# Mutating a minibinder against an Actinoplanes DNA ligase

The target was an ATP-dependent DNA ligase from Actinoplanes, possibly a single domain of it.

Target sequence: MNEPPAVTEPAFVLHDHRKPRPHFDLRLEQDGVLRSWALPRGLPTDPARNRLAIAVPDHALDHLTYTDEHKFIADIGWWQPEDSNDRRLLFTLHGRGPARRYALIHTGGTSWLAHLTKDQPAA

Starting binder sequence: MKKLNKKIFKIAKKEIEKYLEEQYGAKGKVILSDKMLSELLKDDEENKAVFYKFFKEAYKKALQ

The predicted pose of the binder on its target:
Amino acid sequence: MNEPPAVTEPAFVLHDHRKPRPHFDLRLEQDGVLRSWALPRGLPTDPARNRLAIAVPDHALDHLTYTDEHKFIADIGWWQPEDSNDRRLLFTLHGRGPARRYALIHTGGTSWLAHLTKDQPAA
Amino acid sequence: MKKLNKKIFKIAKKEIEKYLEEQYGAKGKVILSDKMLSELLKDDEENKAVFYKFFKEAYKKALQ
């Protein structure tokens, strides 16, 4: 029996954002804000194919559930950080479906590489 | 001719990096490796068209 997430677990949201053109925004609650990346092609679905993530300004926590005619919630839940530093975040997203483990790796400027790890949590 | 194409590619790459900064509201400069640019263009017809436009513009300027 899996335990429910603790009240202190940080939240995440994946927004489906349709303006100015379709993309996704990943937002991770950290240090009282939503640390955010735009994902032109969304999160990776294949460990062999990494995707671009572009760091964008932090959002206030109330943006976690924000929606409008051009912005929808594609996934929402909590996230678990692992061994991370300023250049690399290793983490698991616990959303509406199976948990998925990713890395975000800083590559220069505001560019990050989003990677789906080969090792994934058991279903 | 290879040297000219490499120069044009670098110019167009800088232009699409600026385009992505504006399009997605980046909090600073977008810097793409050639590999990441290639992957982005492969899966996104709109960004491919934008890059091709910048490439053509840079090519025209190089002939002046």
């Amino acid at each position: 029996m899996n335990e429910p997430p603790a009240v202190t677990e940080p939240a995440f949201v994946l927004h489906d954002h349709r303006k100015p053109r379709p993309h996704f925004d990943l937002r991770l609650e950290q240090d009282g804000v939503l640390r955010s990346w735009a994902l032109p092609r969304g999160l990776p679905t294949d460990p062999a194919r990494n995707r671009l993530a572009i760091a964008v300004p932090d959002h206030a926590l109330d943006h976690l559930t924000y929606t409008d005619e051009h912005k929808f919630i594609a996934d929402i839940g909590w996230w678990q950080p692992e061994d991370s530093n300023d250049r690399r975040l290793l983490f698991t997203l616990h959303g509406r479906g199976p948990a998925r483990r990713y890395a975000l790796i800083h590559t220069g400027g505001t560019s990050w590489l989003a990677h789906l790890t080969k090792d994934q949590p058991a279903a | 001719m290879k040297k000219l194409n490499k120069k044009i590619f670098k110019i167009a790459k800088k232009e699409i990096e600026k385009y992505l900064e504006e399009q997605y509201g980046a909090k600073g400069k977008v810097i793409l490796s050639d590999k990441m640019l290639s992957e982005l263009l492969k899966d996104d017809e709109e960004n491919k068209a934008v890059f091709y436009k910048f490439f053509k513009e840079a090519y025209k300027k190089a002939l002046q």

All structures and binding outcomes here were computed, and none has been checked by experiment.

## Design 1: L32Y/D44E

Applied to the starting binder, the first baseline, L32Y/D44E was predicted to be highly detrimental to binding. Binder Leu32 had packed against target Leu52, while Asp44 had formed a salt bridge with target Arg21 and rested against Arg41. Both replacements were larger and may have fitted poorly, but the variant could not be placed reliably, so the cause remained open.

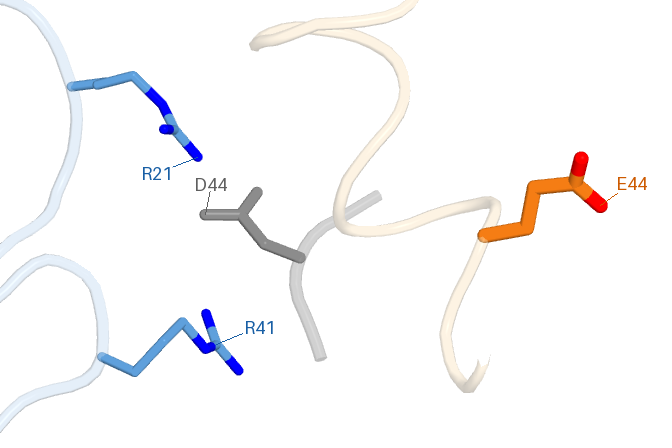
D44E laid onto the earlier pose near target Arg21 and Arg41, with the old side chain gray, the new one orange and target residues blue. Only one of the repeated predictions is pictured each time, with dashes for its possible hydrogen bonds; the text follows the consensus of the predictions, so the two can differ.

## Design 2: Y24F

In simulations of the complex, the Y24F variant was predicted to bind less favorably than the baseline. Tyr24, in the binder's first helix, had packed against target His23, Ala38, Pro40 and Ile54 and hydrogen-bonded to Arg21. Phenylalanine preserved the packing but lacked the hydroxyl for that bond. The polar contact apparently mattered here, and new packing between binder Leu20 and target Ile54 did not compensate.

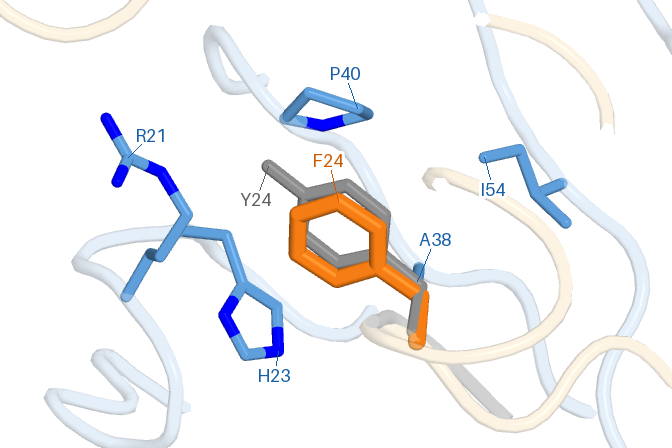
Y24F with target Arg21, His23, Ala38, Pro40 and Ile54.

## Design 3: Y19F/K29R/V30I/D43P

The computed outcome for Y19F/K29R/V30I/D43P was strongly negative for binding, with no dependable pose. In the baseline, binder Tyr19 had grazed target Arg21, the Lys29 backbone had bonded to Thr110, and Val30 had packed against Ile54. Binder Asp43 had made a backbone hydrogen bond to target Arg41 and a salt bridge with Arg49. Proline removed that charge and could have distorted the second helix, although no mutation was isolated.

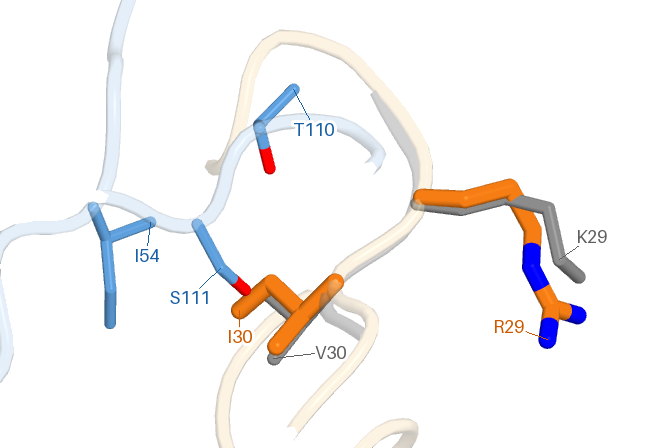
K29R and V30I with target Ile54, Thr110 and Ser111.

## Design 4: Q23H/E46H

Q23H/E46H was predicted to weaken binding. Histidine at binder position 23 touched target Pro20 much as glutamine had. Binder Glu46, however, had packed and formed a salt bridge with target Arg21, whereas His46 lay against Arg41, which binder Asp44 no longer touched. A mostly neutral histidine makes a poorer partner for arginine, which may have contributed.

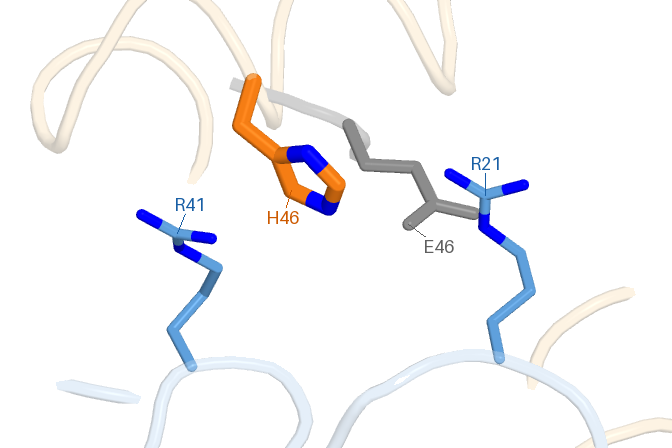
E46H with target Arg21 and Arg41, the old binder laid onto the new pose.

## Design 5: M36F/D44N

The M36F/D44N variant was predicted to bind less well than the baseline. Binder Phe36 kept methionine's packing against target Leu52 and Leu113 and also reached Arg51. Binder Asn44 stayed against target Arg41 but, being uncharged, lost the salt bridge with Arg21. The pairing of binder Asp43 with target Arg49 disappeared too, so electrostatic losses plausibly outweighed any benefit from the ring.

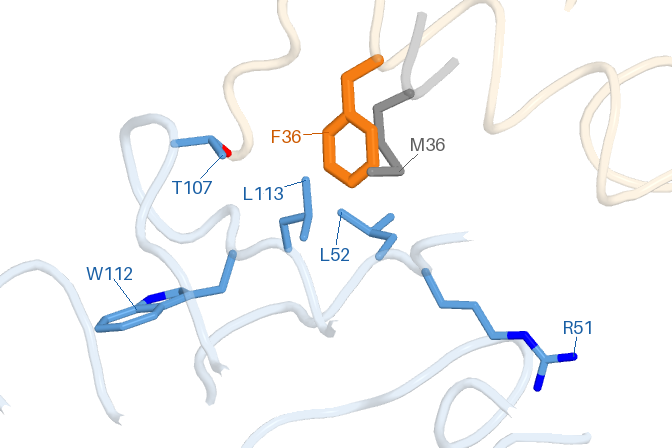
M36F with target Arg51, Leu52 and Leu113.

## Design 6: K42E

For K42E, the computed effect on binding was negative. Lys42, in the binder's second helix, had placed a positive charge close to target Arg49, and glutamate turned that unfavorable pairing into a salt bridge. This would normally be expected to help, and the contacts did not explain the result.

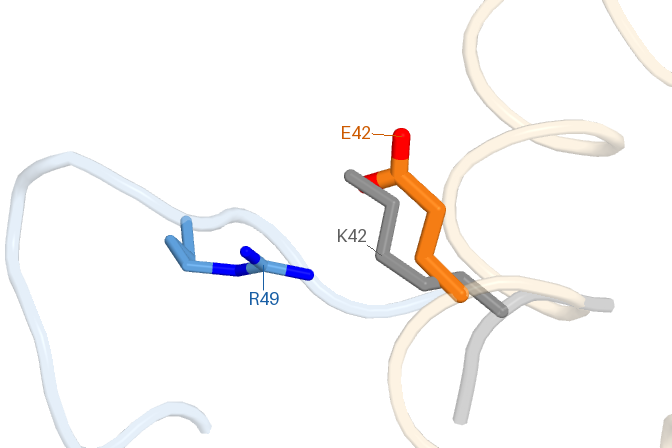
K42E beside target Arg49.

## Design 7: D43E/N47V

Introducing D43E/N47V was predicted to harm binding. Binder Glu43 retained the backbone hydrogen bond to target Arg41, but its longer side chain packed and paired with Arg51 instead of Arg49. Binder Asn47 had hydrogen-bonded to target Arg21, which the nonpolar Val47 only brushed. Either the exchange of arginine partners or the missing hydrogen bond could have been responsible.

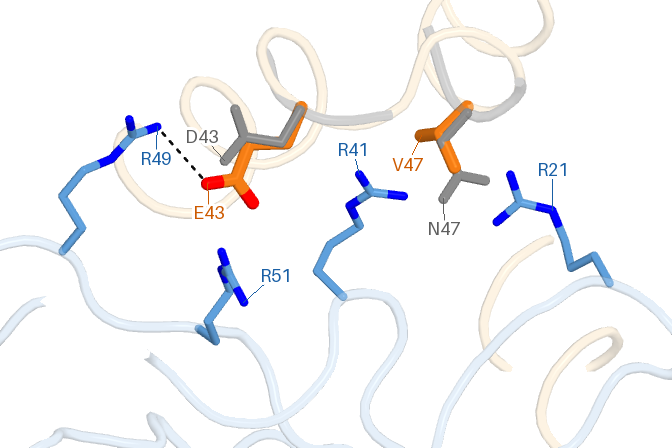
D43E and N47V with target Arg21, Arg41, Arg49 and Arg51.

## Design 8: V30F/D44S

In simulation, the V30F/D44S variant was predicted to bind far less favorably than the baseline, and its position on the target was uncertain. Binder Val30 had sat against target Ile54, where a phenyl ring may have been too bulky. Serine also removed the charge with which binder Asp44 had engaged target Arg21. This design alone could not separate the two effects.

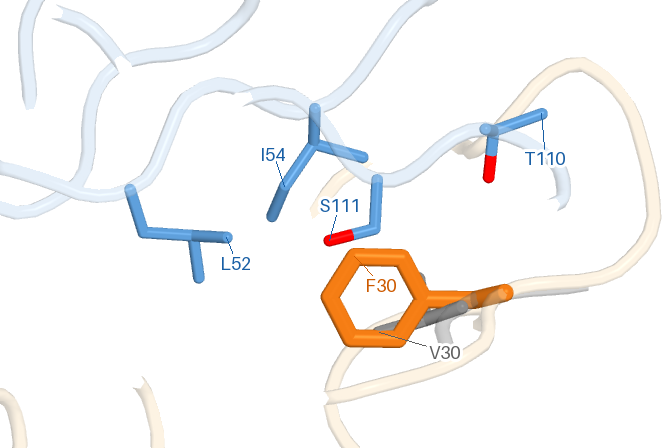
V30F with target Leu52, Ile54, Thr110 and Ser111.

## Design 9: K27L/D44Y

K27L/D44Y gave a sharply negative computed outcome and no trustworthy pose. Binder Lys27 had made a backbone-to-backbone hydrogen bond with target Ala55 and packed along Ala55, Val56 and Pro57. Leucine could in principle keep the bond, but its shorter, branched side chain might suit that surface less. Tyrosine meanwhile replaced the acidic partner of target Arg21 with a large neutral ring.

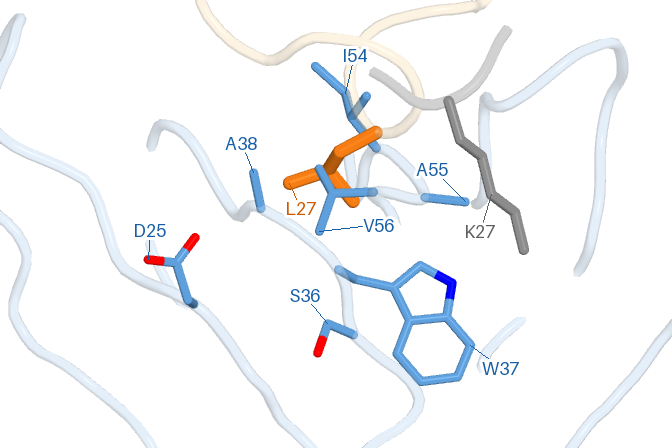
K27L laid onto the earlier pose near target Ile54, Ala55 and Val56.

## Design 10: I31Y/D44Y

I31Y/D44Y was predicted to be very damaging to binding. Binder Tyr31 reproduced isoleucine's packing against target Gly108 and Gly109 and its backbone hydrogen bond to Ser111. Binder Tyr44, by contrast, made no lasting contact, giving up target Arg21 and Arg41. The contacts therefore pointed toward position 44, without clearing Tyr31.

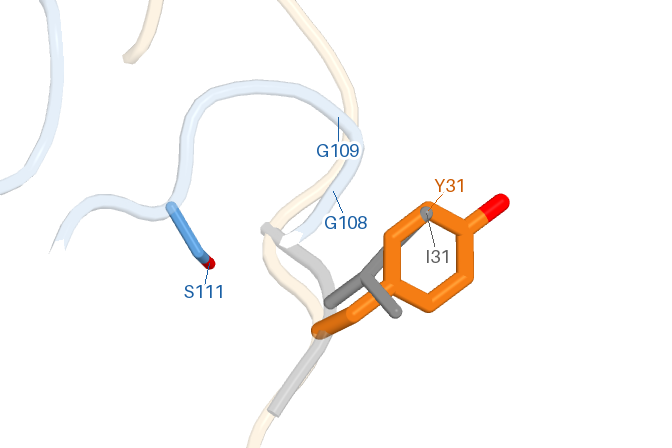
I31Y with target Gly108, Gly109 and Ser111.

## Design 11: D44S

With D44S alone, the modelled binding was less favorable than that of the baseline. The short, neutral serine lost aspartate's contacts with target Arg21 and Arg41, and a new salt bridge from binder Asp43 to target Arg41 did not make up the difference. This supported a role for the acid at position 44. The penalty was smaller than in design 8, suggesting that V30F had added to the damage there.

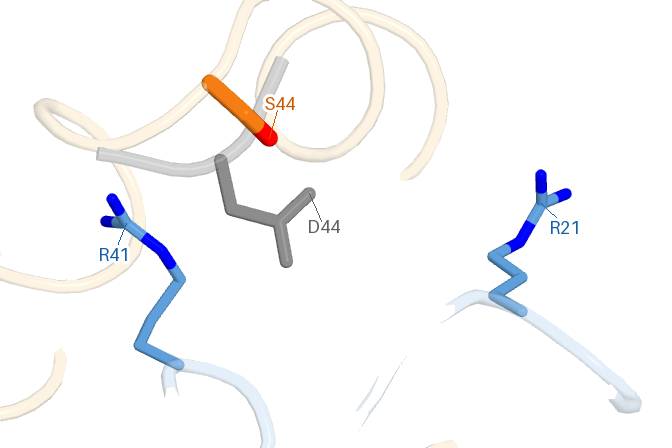
D44S with target Arg21 and Arg41.

## Design 12: E39Q/L40V

The computed outcome for E39Q/L40V was positive for binding, and this design became the baseline. Binder Glu39 had formed a salt bridge with target Arg49, whereas Gln39 hydrogen-bonded to the backbone of Asn50. Binder Leu40 had only skimmed target Pro40 and Leu52, and Val40 skimmed just Leu52. Binder Asp44 also lost its packing against target Arg41. An amide can donate a hydrogen bond where a carboxylate cannot, which may have helped, but neither mutation was tested alone.

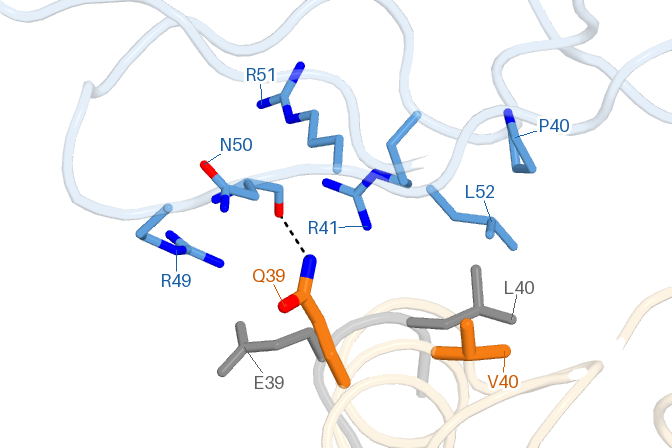
E39Q and L40V with target Pro40, Arg49, Asn50 and Leu52.

## Design 13: K27L/D43N

Applied to the new baseline, K27L/D43N was predicted to weaken binding severely, leaving no well-defined complex. Leucine again replaced the binder lysine that had lain along target Ala55, Val56 and Pro57. Asparagine neutralized binder Asp43, which had contacted target Arg41 and paired with Arg49. Leu27 fell under suspicion, although here and in design 9 it came with the loss of an acid.

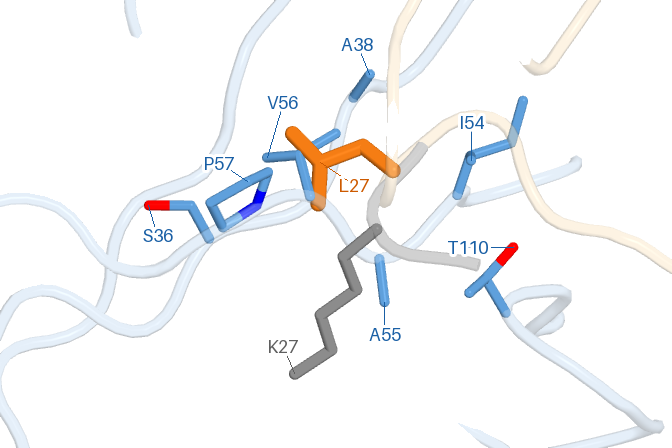
K27L laid onto the earlier pose near target Ala55, Val56 and Pro57.

## Design 14: V30L/I31R/D43Y/D44Q

The simulated V30L/I31R/D43Y/D44Q variant was predicted to bind less favorably than the baseline. Binder Leu30 kept target Ile54 and reached Ser111, while Arg31 stayed against Gly108 and Gly109 but lost the backbone bond to Ser111. Binder Tyr43 retained only packing against target Arg41, and Gln44 merely grazed Pro40, so their salt bridges were gone. Binder Gln23 lost its packing and Glu46 its salt bridge with target Arg21, and Gln39 released Asn50. This broad loss of polar contacts probably outweighed the added packing.

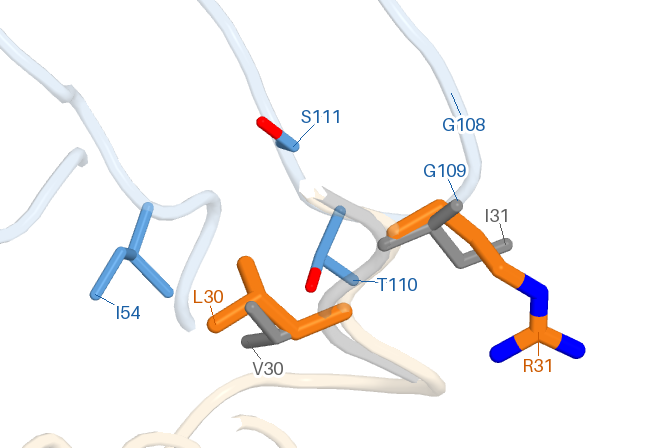
V30L and I31R with target Ile54, Gly108, Gly109 and Ser111.

## Design 15: Q39N

Q39N was computed to leave binding about level, and the baseline was retained. The shorter amide only brushed target Asn50 and no longer bonded to its backbone, while binder Val40 settled against target Leu52. Either the new packing compensated, or the hydrogen bond had contributed little.

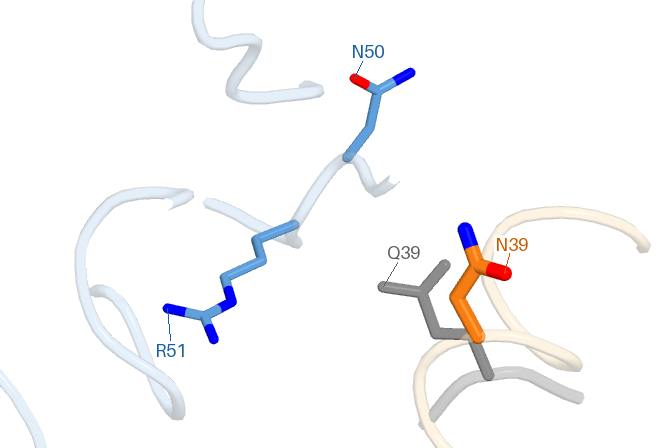
Q39N with target Asn50 and Arg51.

## Design 16: L32F/E46G

L32F/E46G was predicted to be roughly neutral for binding and was not carried forward. Binder Phe32 kept target Leu52 and added Ser111, while Gly46 exchanged glutamate's packing and salt bridge with Arg21 for a backbone hydrogen bond. Binder Gln23 gained contact with target Pro20, but Val30 lost Ile54, Asp43 its packing on Arg41, and Asp44 its salt bridge with Arg21. Gains apparently balanced losses, so those salt bridges were not indispensable in every setting.

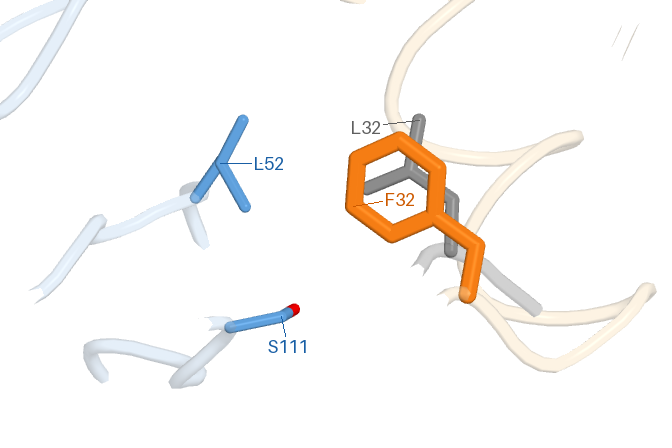
L32F with target Leu52 and Ser111.

## Design 17: K29P

In simulations, the K29P variant was predicted to bind more favorably than the baseline, and it became the new baseline. Binder Lys29 had engaged target Thr110 through its backbone, and proline preserved that hydrogen bonding. The contacts thus offered no explanation. Proline restricts backbone rotation, so it may have held the loop in a shape suited to the target.

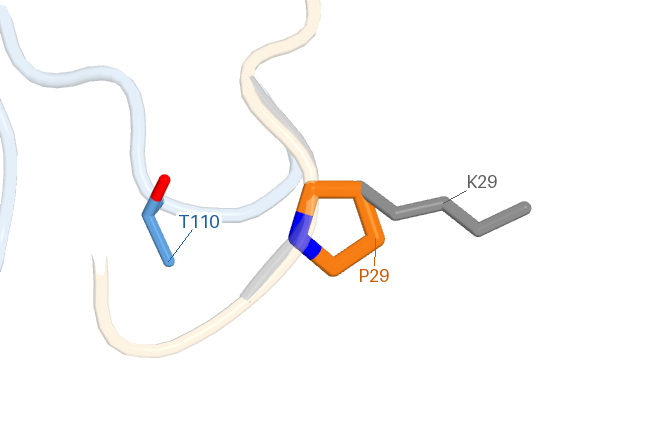
K29P beside target Thr110.

## Design 18: Y19H/Q23E/Y24E/E46K

The computed result for Y19H/Q23E/Y24E/E46K was heavily negative for binding. Binder His19 lost tyrosine's faint contact with target Arg21, and Glu23 only skimmed Pro20 and Arg21, where glutamine had packed against the arginine. Binder Glu24 kept target Ala38 and Ile54 but lost His23 and Pro40, while Lys46 gave up the salt bridge with Arg21. An acid in a largely nonpolar site and a positive charge beside arginine were both plausible causes.

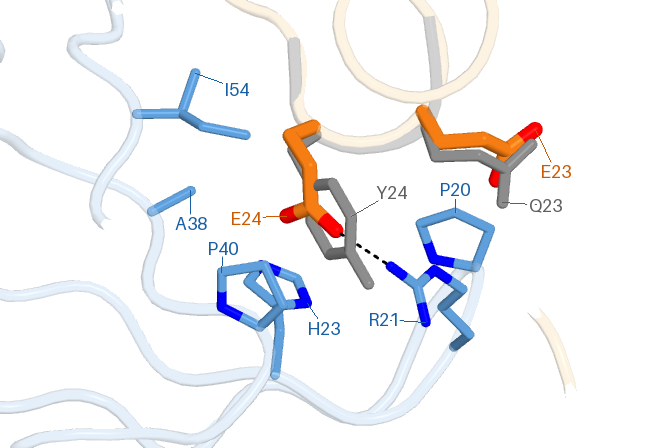
Q23E and Y24E with target Pro20, Arg21, His23, Ala38, Pro40 and Ile54.

## Design 19: Q23M/K42E/D43E/F54A

Q23M/K42E/D43E/F54A was predicted to benefit binding and became the baseline. Binder Met23 packed against target Pro20 as well as Arg21, and Glu42 replaced lysine's like-charge pairing with a salt bridge to Arg49. Binder Glu43 kept aspartate's contacts with target Arg41, and binder position 54 made no steady contact before or after. Elsewhere, binder Tyr19 gained a hydrogen bond to target Arg21 and Gln39 packed against Arg49, while Met36 lost Leu113.

No single mutation could be credited. K42E had been unfavorable alone in design 6, so its effect may have depended on its neighbors, including the now neutral position 39.

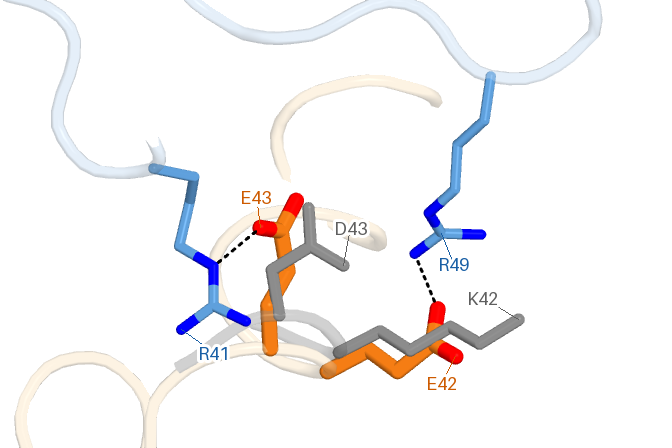
K42E and D43E with target Arg41 and Arg49.

## The final binder

Design 19 was the best overall, with a confidently modelled interface and far better predicted binding than the starting binder. It carried Q23M/K29P/E39Q/L40V/K42E/D43E/F54A.

Final binder sequence: MKKLNKKIFKIAKKEIEKYLEEMYGAKGPVILSDKMLSQVLEEDEENKAVFYKAFKEAYKKALQ

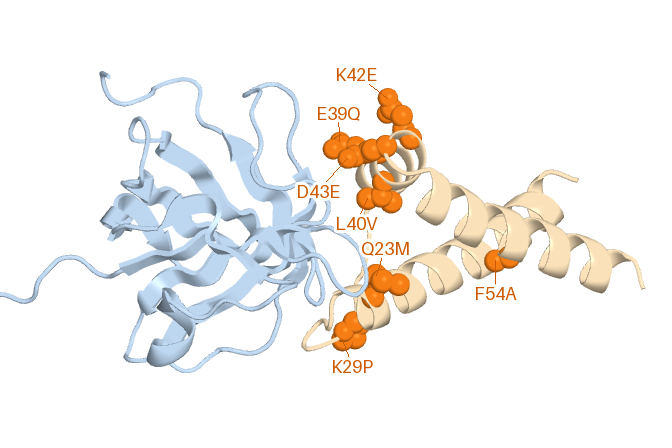
The final complex, with the target pale blue, the binder pale orange and the side chains that differ from the start shown as orange spheres.

## What this target wants from a binder

The predictions favored acidic and polar partners for the target's arginines. Target Arg21 was served by binder Asp44 and Glu46, with hydrogen bonds from Tyr19 and Asn47. Binder Glu43 lay against target Arg41, and Glu42 paired with Arg49 beside a neutral amide at position 39. More charge was not automatically better, and Glu42 was favored only alongside other mutations.

The predictions also favored tyrosine at binder position 24, against target His23, Ala38, Pro40 and Ile54, with Met23 covering Pro20 and Arg21. Moderately sized nonpolar side chains suited binder position 30 against target Ile54, position 31 against Gly108 and Gly109, and positions 32 and 36 against Leu52, although phenylalanine was tolerated at 32 together with E46G. The binder's loop from Lys27 to Ile31 supplied backbone hydrogen bonds to target Ala55, Thr110 and Ser111, and proline was preferred at 29.

The clearest changes to avoid were removing the hydroxyl of binder Tyr24 and replacing Asp44, for which every substitution tried belonged to a design predicted to bind worse. With less certainty, because they came only in combination, the predictions also disfavored leucine at binder position 27, phenylalanine at 30, an acid at 24, a non-acidic residue at 43 and lysine at 46.